The starting design is an antibody Fv modelled against nitrogen regulatory protein P-II from an unclassified Bacteroidota bacterium. No binder here has been made or assayed, and all structures and binding effects are computed.

Target: MKLITLLAIEIYKEDIINILKKAGVMTFSYSKITGYRDNTIEALNSNWFGTEMNESESVFFLAFVQESMVDKVFELTNSFNDAQSSTSHIHIASISVEKTN

Starting design: VH: QVQLVQSGAEVKKPGASVKVSCKASGYDVEKHNMHWVRQAPGQGLEWMGTIIPILDLANYAQKFQGRVSMTRDTSTSTVYMELSSLRYEDTAVYYCARLRRSYYYDSPGYGRGALDYWGQGTLVTVSS VL: QSVLTQPASVSGSPGQSITISCTGTSSDVGRNIYVSWYQQHPGKAPKLMIYETSKRASGVSSRFSGSKSGNTASLTISGLQAEDEADYYCFSGANDRTFVFGGGTKLTVL

In silico complex, binder last:
């Protein structure tokens, strides 16, 4: 069992929903969040939200998935990101779940 | 070897549609996005749009929004570009071009992809 | 409106170095870290020369180099040869989901 997280600017919400459905992930949760970027040089280099302000409207997705689904979700996400010309990408991570119900 | 082979030249009347095919070989068509680029006689290159084959999703240049459609058939490793409501100024060579993959998690990469393989081009002539 | 401006033509003599510029706005070249460059001989499909602003594509001569400063990307060809006579295009992101080519530069080798 893996936990997948996806973080992006809010304009990508429907694209993430499409990605998850295409991967066969039919159950997931998401929430509006505020993205933050510190304007120091280091923070500017690592900003995932692609905004000129310190705060941005963003979305956060969570899904518990079988390990066999992880590669498909990543491939779809990376293929989507490759088609975007902006500074803002969908950031995806997979987390091992030690214990779950 | 990676190869992109396009359909043959076409002559169309104004108001018609044209559908150009691009058959990919030497790689999995779902692993790379495909761009469409055209070139009118004596003119520069003009980006038309991108298809993301694995998602069956396309992004179009604003100029073509509403009259271009990019699709794919993964079973034949082929992508398509259809341009409708043709005008004389749509006379051009149409190219498919494969996007180089650029997966970097530790380095911000804005617009870093490049078109590493090109089809031979398809001449579409619009004349009465 | 996203536009990448290239000089219409550049010329040089065999053995010289020349530079082709590609200038955008901060929302094009300055905002997009990476630019790619394409060479096109008459009647042929374009060929990728430089990707990620400064990296040479496989099989491309070390005489070709790329760089970027501010809103301007540059393609430099050293040791100019007759076969370098061609049209050259830069390519970069235009907005979140779209891309744009520069207008192209005809290189003449005299």
């Amino acid at each position: 069992m893996k936990l997948i997280t996806l973080l992006a600017i809010e304009i990508y919400k429907e694209d993430i929903i499409n990605i998850l459905k295409k991967a066969g992930v039919m159950t997931f949760s998401y929430s509006k969040i505020t993205g933050y970027r510190d304007n120091t040089i280091e923070a500017l280099n690592s900003n995932w939200f692609g905004t000129e302000m310190n705060e941005s409207e963003s979305v956060f997705f969570l899904a518990f998935v079988q390990e066999s689904m992880v590669d498909k979700v990543f491939e779809l996400t990376n293929s989507f990101n490759d088609a975007q010309s902006s500074t803002s990408h969908i950031h995806i991570a997979s987390i091992s779940v030690e214990k779950t119900n | 070897q990676v190869q992109l082979v396009q359909s043959g030249a076409e002559v169309k009347k104004p108001g018609a549609s044209v559908k150009v095919s691009c058959k990919a070989s030497g790689y999995d068509v779902e692993k790379h996005n495909m761009h469409w680029v055209r070139q009118a006689p004596g003119q520069g290159l003009e980006w038309m749009g991108t298809i993301i084959p694995i998602l069956d999703l396309a992004n179009y240049a604003q100029k073509f929004q509403g009259r271009v459609s990019m699709t794919r058939d993964t079973s034949t490793s082929t992508v398509y570009m259809e341009l409708s409501s043709l005008r004389y100024e749509d006379t051009a060579v149409y190219y498919c071009a494969r996007l180089r993959r650029s997966y970097y998690y530790d380095s911000p990469g804005y617009g870093r992809g490049a078109l590493d393989y090109w089809g031979q081009g398809t001449l579409v002539t619009v004349s009465s | 409106q996203s536009v990448l401006t290239q000089p219409a033509s550049v010329s040089g003599s065999p053995g010289q170095s020349i530079t082709i510029s590609c200038t955008g706005t901060s929302s094009d070249v300055g905002r997009n870290i990476y630019v790619s460059w394409y060479q096109q001989h008459p009647g042929k499909a374009p060929k990728l020369m430089i990707y990620e602003t400064s990296k040479r594509a496989s099989g491309v001569s070390s005489r070709f180099s790329g760089s970027k400063s501010g809103n301007t990307a540059s393609l430099t060809i050293s040791g100019l040869q007759a076969e370098d006579e061609a049209d050259y295009y830069c390519f970069s992101g235009a907005n979140d989901r779209t891309f744009v080519f520069g207008g192209g530069t005809k290189l003449t080798v005299l």

Numbering is sequential along each chain. Binder residues are marked VH or VL; all others are the target's.

VH I52, I54, L55 and L57 of CDR-H2 lie against a helical surface that includes E75, L76, S79, F80 and A83. VH N33 hydrogen-bonds to the S79 backbone, and VH S102 to D82. The CDR-L3 backbone hydrogen-bonds to the target loop at S85 and S86, while VL R97 forms a salt bridge with D15. This design is the first lead.

Problem: VH N33 in CDR-H1 bonds to the S79 backbone, and VL D96 in CDR-L3 to S85 and S86. Would VH N33E with VL D96Y be expected to raise or lower binding?

Solution: Lower it sharply, most likely. The variant has no reliable pose. Glutamate cannot donate a hydrogen bond as asparagine does, though the bulky tyrosine may also be responsible.

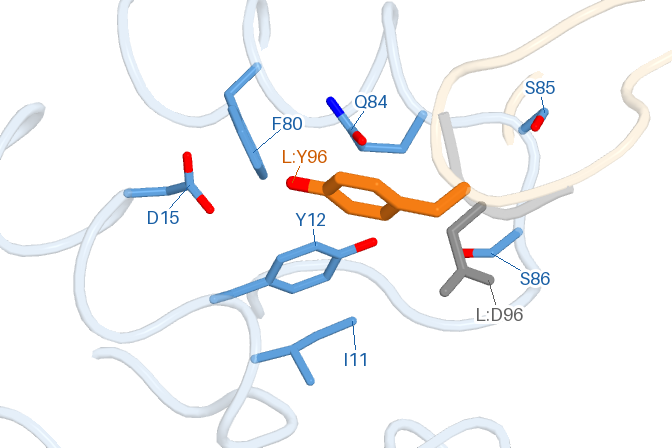
VL D96Y near Y12, S85 and S86, with the variant laid onto the earlier pose (old side chain gray, new orange, target residues blue). Each close-up shows one of several predicted models, with close polar atoms joined by dashes; only those that persist from model to model count as bonds in the text.

Problem: VH L57 rests on F80, while VH Y104 in CDR-H3 has no stable contact. After VH L57K and Y104K, does predicted binding go down?

Solution: No, it goes up, and this variant becomes the current lead. Neither lysine holds a steady contact. VH Y105 gains packing on N78, but some CDR-H2 packing and a backbone bond to S86 disappear, so the contacts leave the gain unexplained.

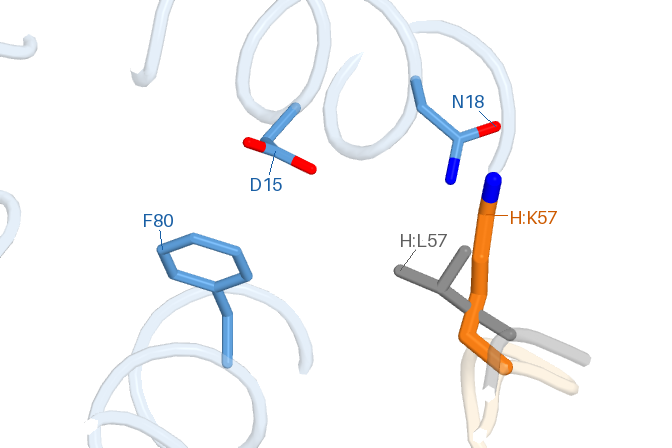
VH L57K near D15, N18 and F80.

Problem: VH N33 bonds to S79, and VH N59 in CDR-H2 grazes A83. Is the variant with VH N33D and N59D predicted to bind worse?

Solution: Yes, far worse, with no dependable pose. Aspartate keeps asparagine's shape but loses its donor group, and added negative charge near D82 may be unwelcome.

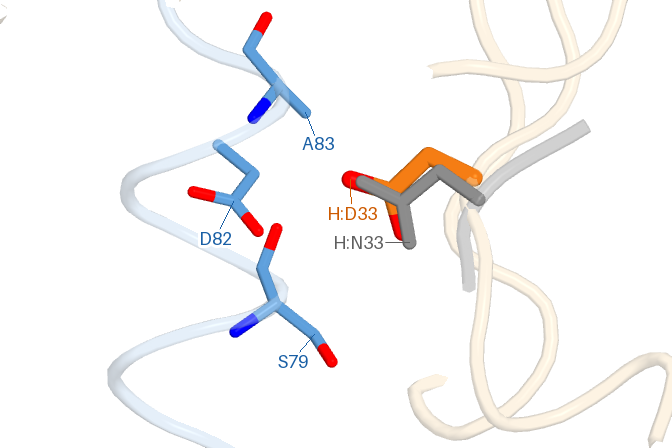
VH N33D near S79, D82 and A83.

Problem: In the current lead, neither VH K57 nor VH Y110 in CDR-H3 touches the target steadily. If only predicted improvements are kept, does VH K57R with Y110F qualify?

Solution: It doesn't; predicted binding is about flat, and the lead stays. The arginine brushes N18 and the phenylalanine packs on S86 and T87, but these conservative changes apparently add little.

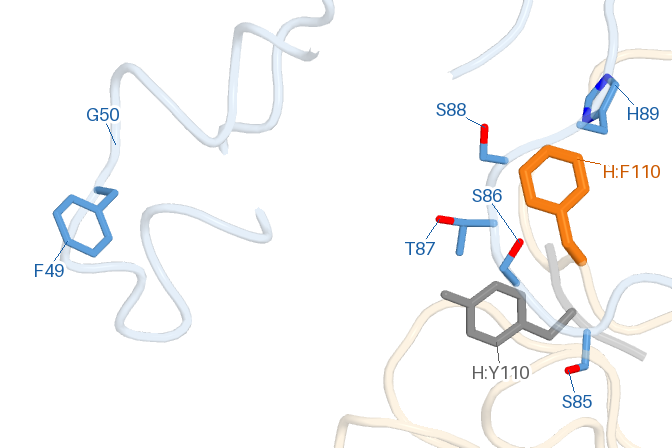
VH Y110F near S86, T87 and H89.

Problem: VH Y110 and VL T53 in CDR-L2 lack steady contacts. VL A94 skims S85, and VL D96 now only skims S85 and S86. What is the expected outcome of VH Y110Q with VL T53D, A94D and D96I?

Solution: Probably improved binding, and all four enter the current lead. VL I96 packs on I11 and Y12 while its backbone bonds to S85. The other new residues touch lightly or not at all, though VH Y103 gains packing on N78, VL I33 on S86 and VL R97 on Y12. Replacing a charge with a hydrophobic group beside I11 and Y12 plausibly helps, but no variant isolates it.

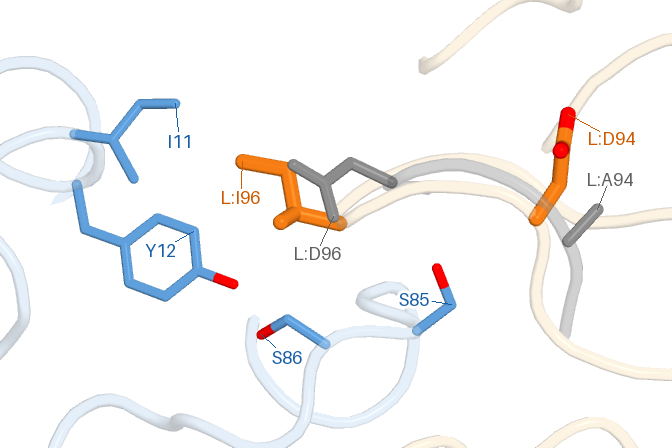
VL D96I and A94D near I11, Y12, S85 and S86.

Problem: VH Y105 grazes N78, VH P108 in CDR-H3 has no stable contact, and VL D94 grazes S85. Is predicted binding gained or reduced with VH Y105A, VH P108R and VL D94E?

Solution: Neither; it is essentially unchanged, so the lead stands. The new VH residues make no lasting contact, VL E94 still grazes S85, and VH Y103 leaves N78. These positions seem peripheral.

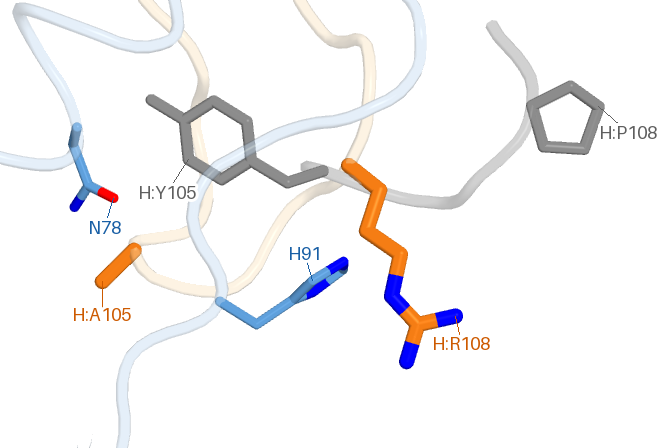
VH Y105A and P108R near N78 and H91, with the old binder laid onto the new pose.

Problem: VH I52 packs on S79, F80 and A83. VL G93 brushes S85, and VL I96 lies on I11 and Y12. Would VH I52V with VL G93K and I96L be expected to raise or lower binding?

Solution: Lower it greatly, most likely. The leucine preserves its predecessor's contacts and the lysine packs on S85, but the valine reaches only S79. Lost hydrophobic cover on F80 and A83 may be the cost, although the lysine could also crowd the loop.

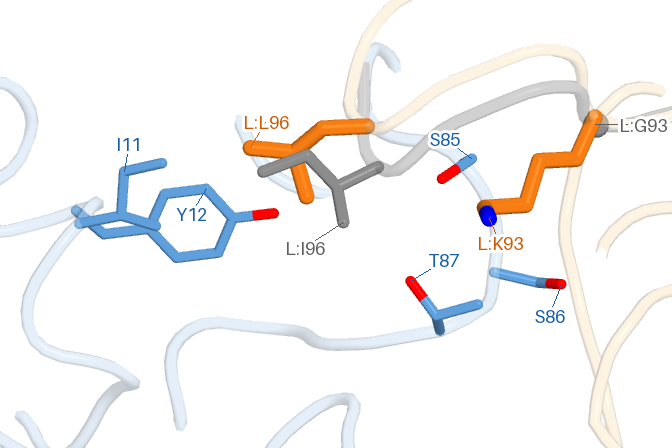
VL I96L and G93K near I11, Y12, S85 and S86.

Problem: VH L99 in CDR-H3 packs on D82, VL I33 in CDR-L1 packs on S86, and the VL N95 backbone bonds to S85. After VH L99A with VL I33E and N95G, does predicted binding fall?

Solution: No, it rises, and the current lead takes all three. The alanine leaves D82, the glutamate skims S85 through T87, and the glycine keeps the backbone bond. VL R97 gains a backbone bond to S85 and VL F99 packs on Q84, while the VH R101 salt bridge to E75 and VL I96 packing on I11 are lost. Smaller side chains may let the loops settle better, but the credit cannot be divided.

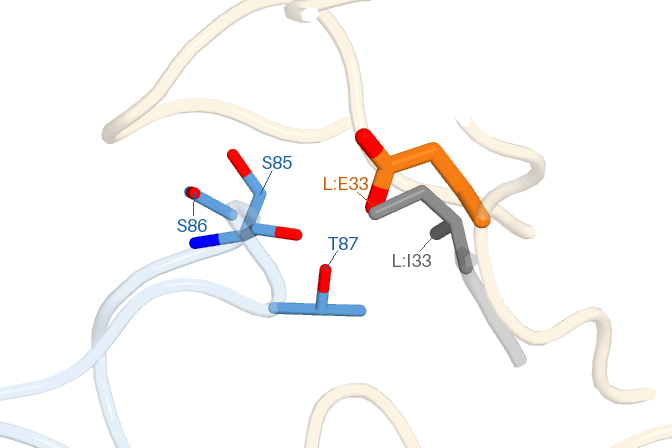
VL I33E near S85, S86 and T87.

Problem: VH N33 bonds to S79, VH I52 covers S79, F80 and A83, and VH P108 brushes H89. Is the variant with VH N33V, I52N and P108T predicted to bind worse?

Solution: Yes, much worse, and its placement is uncertain. Valine's side chain cannot hydrogen-bond, and asparagine puts a polar group against F80. Either could unseat the binder.

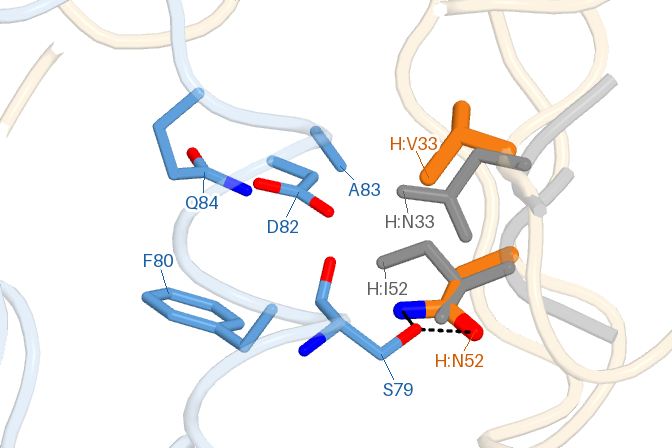
VH I52N and N33V near S79, F80 and A83.

Problem: VH R101 in CDR-H3 grazes D82, and VL I96 now packs on Y12 and S86. Does VH R101K with VL I96F qualify as a predicted improvement?

Solution: It doesn't; predicted binding goes down. The lysine still grazes D82. The phenylalanine retains the backbone bonds but packs on I11 instead, and VL R97 loses its bond to the I11 backbone. The ring may displace that neighbour, and new bonds from VH N59 to A83 and Q84 apparently fail to compensate.

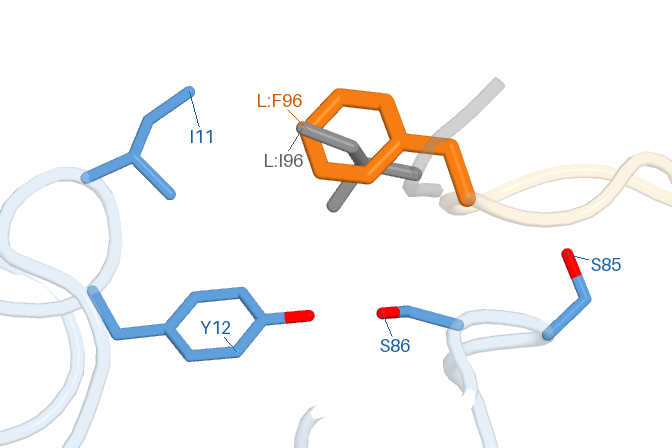
VL I96F near I11, Y12, S85 and S86.

Problem: VH N33 and I52 meet the helix around S79, VH P108 brushes H89, and VL G30 in CDR-L1 has no steady contact. What is expected from VH N33Y, I52W and P108Y with VL G30S?

Solution: Probably greatly diminished binding. No convincing pose emerges. Large aromatics at VH 33 and 52 may simply not fit against the helix.

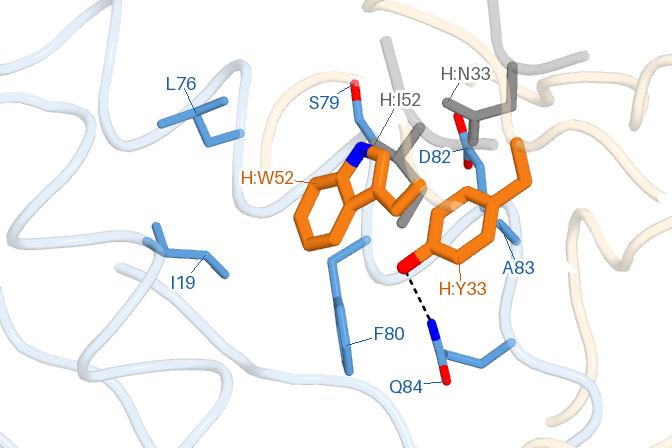
VH I52W and N33Y near S79, F80 and A83.

Problem: VH R112 in CDR-H3 packs on D82 and T87 and bonds to the S86 backbone. VL E33 and D94 touch the loop lightly, and the VL T98 backbone bonds to S85. Is predicted binding gained or reduced with VH R112G and VL E33N, D94A and T98A?

Solution: Reduced. VL N33 bonds to the S85 backbone and both alanines keep their predecessors' contacts, but the glycine only grazes D82. Losing the arginine's reach is a plausible cause, alongside contacts lost elsewhere with I11, I19 and Q84.

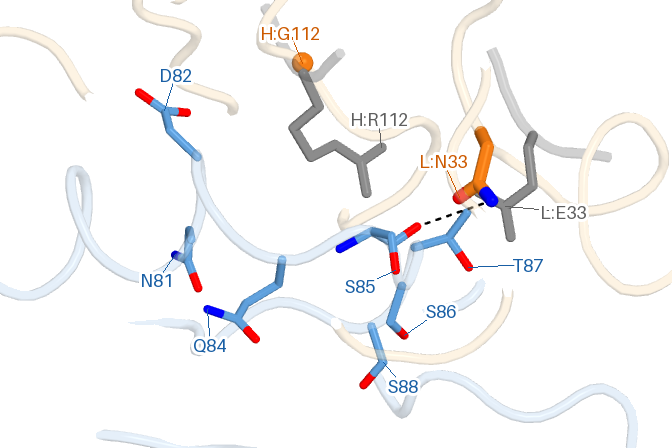
VH R112G and VL E33N near D82, S85, S86 and T87.

Problem: VL G95 and I96 bond to S85 through their backbones, and VL I96 also holds Y12 and S86. Would VL G95L with I96F be expected to raise or lower binding?

Solution: Lower it markedly, most likely. The leucine keeps its bond, but the phenylalanine, packed on I11 and Y12, loses its bonds to S85 and S86. VL R97 again releases I11. Those loop bonds survive the earlier VL I96F variant, so added bulk at VL 95 may compound the strain.

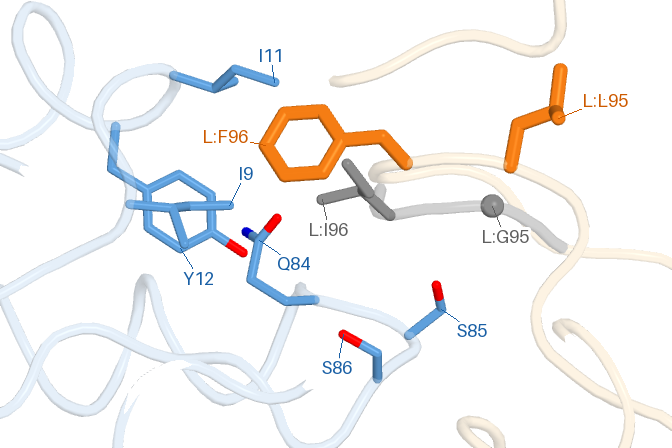
VL I96F and G95L near I11, Y12, S85 and S86.

Problem: VH I52 covers S79, F80 and A83, VH Y105 skims N78 and H89, VL V29 in CDR-L1 has no stable contact, and VL D94 skims S85. After VH I52L and Y105W with VL V29I and D94N, does predicted binding drop?

Solution: Yes, steeply, leaving no trustworthy pose. Leucine is as hydrophobic as isoleucine, so branching may matter at VH 52, although the other substitutions cloud that inference.

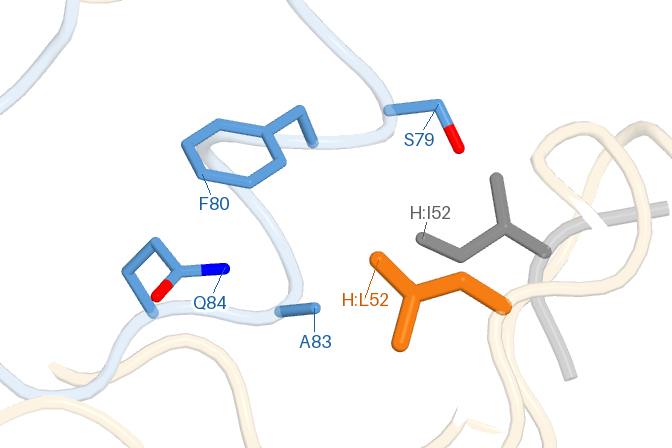
VH I52L near S79, F80 and A83.

Problem: VH I54 packs on E75 and L76, VH K57 grazes N18, and VH S102 bonds to D82 by both backbone and side chain. Is the variant with VH I54F, K57R and S102R predicted to bind worse?

Solution: Yes, worse. The phenylalanine extends to K72 and VH R57 packs on N18, but VH R102 keeps only the backbone bond. Since VH K57R appears in an earlier neutral variant, the lost hydroxyl or the larger ring is the likelier cause.

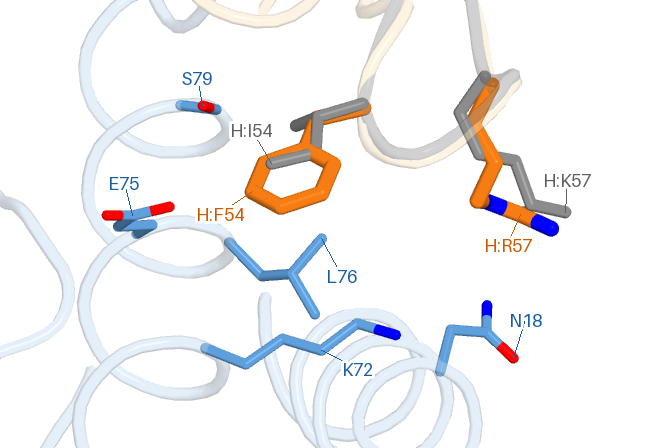
VH I54F and K57R near N18, K72, E75 and L76.

The best design carries VH L57K, L99A, Y104K and Y110Q with VL I33E, T53D, A94D, N95G and D96I. It is predicted to bind far better than the start, with a confidently modelled interface.

Final design: VH: QVQLVQSGAEVKKPGASVKVSCKASGYDVEKHNMHWVRQAPGQGLEWMGTIIPILDKANYAQKFQGRVSMTRDTSTSTVYMELSSLRYEDTAVYYCARARRSYKYDSPGQGRGALDYWGQGTLVTVSS VL: QSVLTQPASVSGSPGQSITISCTGTSSDVGRNEYVSWYQQHPGKAPKLMIYEDSKRASGVSSRFSGSKSGNTASLTISGLQAEDEADYYCFSGDGIRTFVFGGGTKLTVL

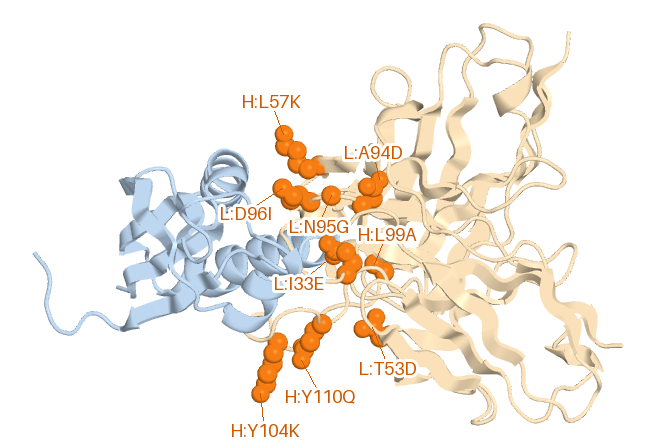
The final complex, with the target pale blue, the binder pale orange and side chains that differ from the start as orange spheres.

On the target's helical face, the predictions favor a compact hydrogen-bond donor at VH N33 for S79, and aliphatic side chains at VH I52, I54 and L55 to cover L76, F80 and A83. Every variant altering VH 33 or 52 fares far worse, though always with other substitutions present. D82 appears to suit the small hydroxyl of VH S102 and the long reach of VH R112.

At the S85 loop, the predictions favor close backbone bonding from VL 95 through 98, with glycine at VL 95, isoleucine at VL 96 beside Y12, and VL R97 pairing with D15. They argue against aromatics at VL 96, bulky hydrophobic groups at VL 95, and trading established hydrogen bonds for extra packing at the edges.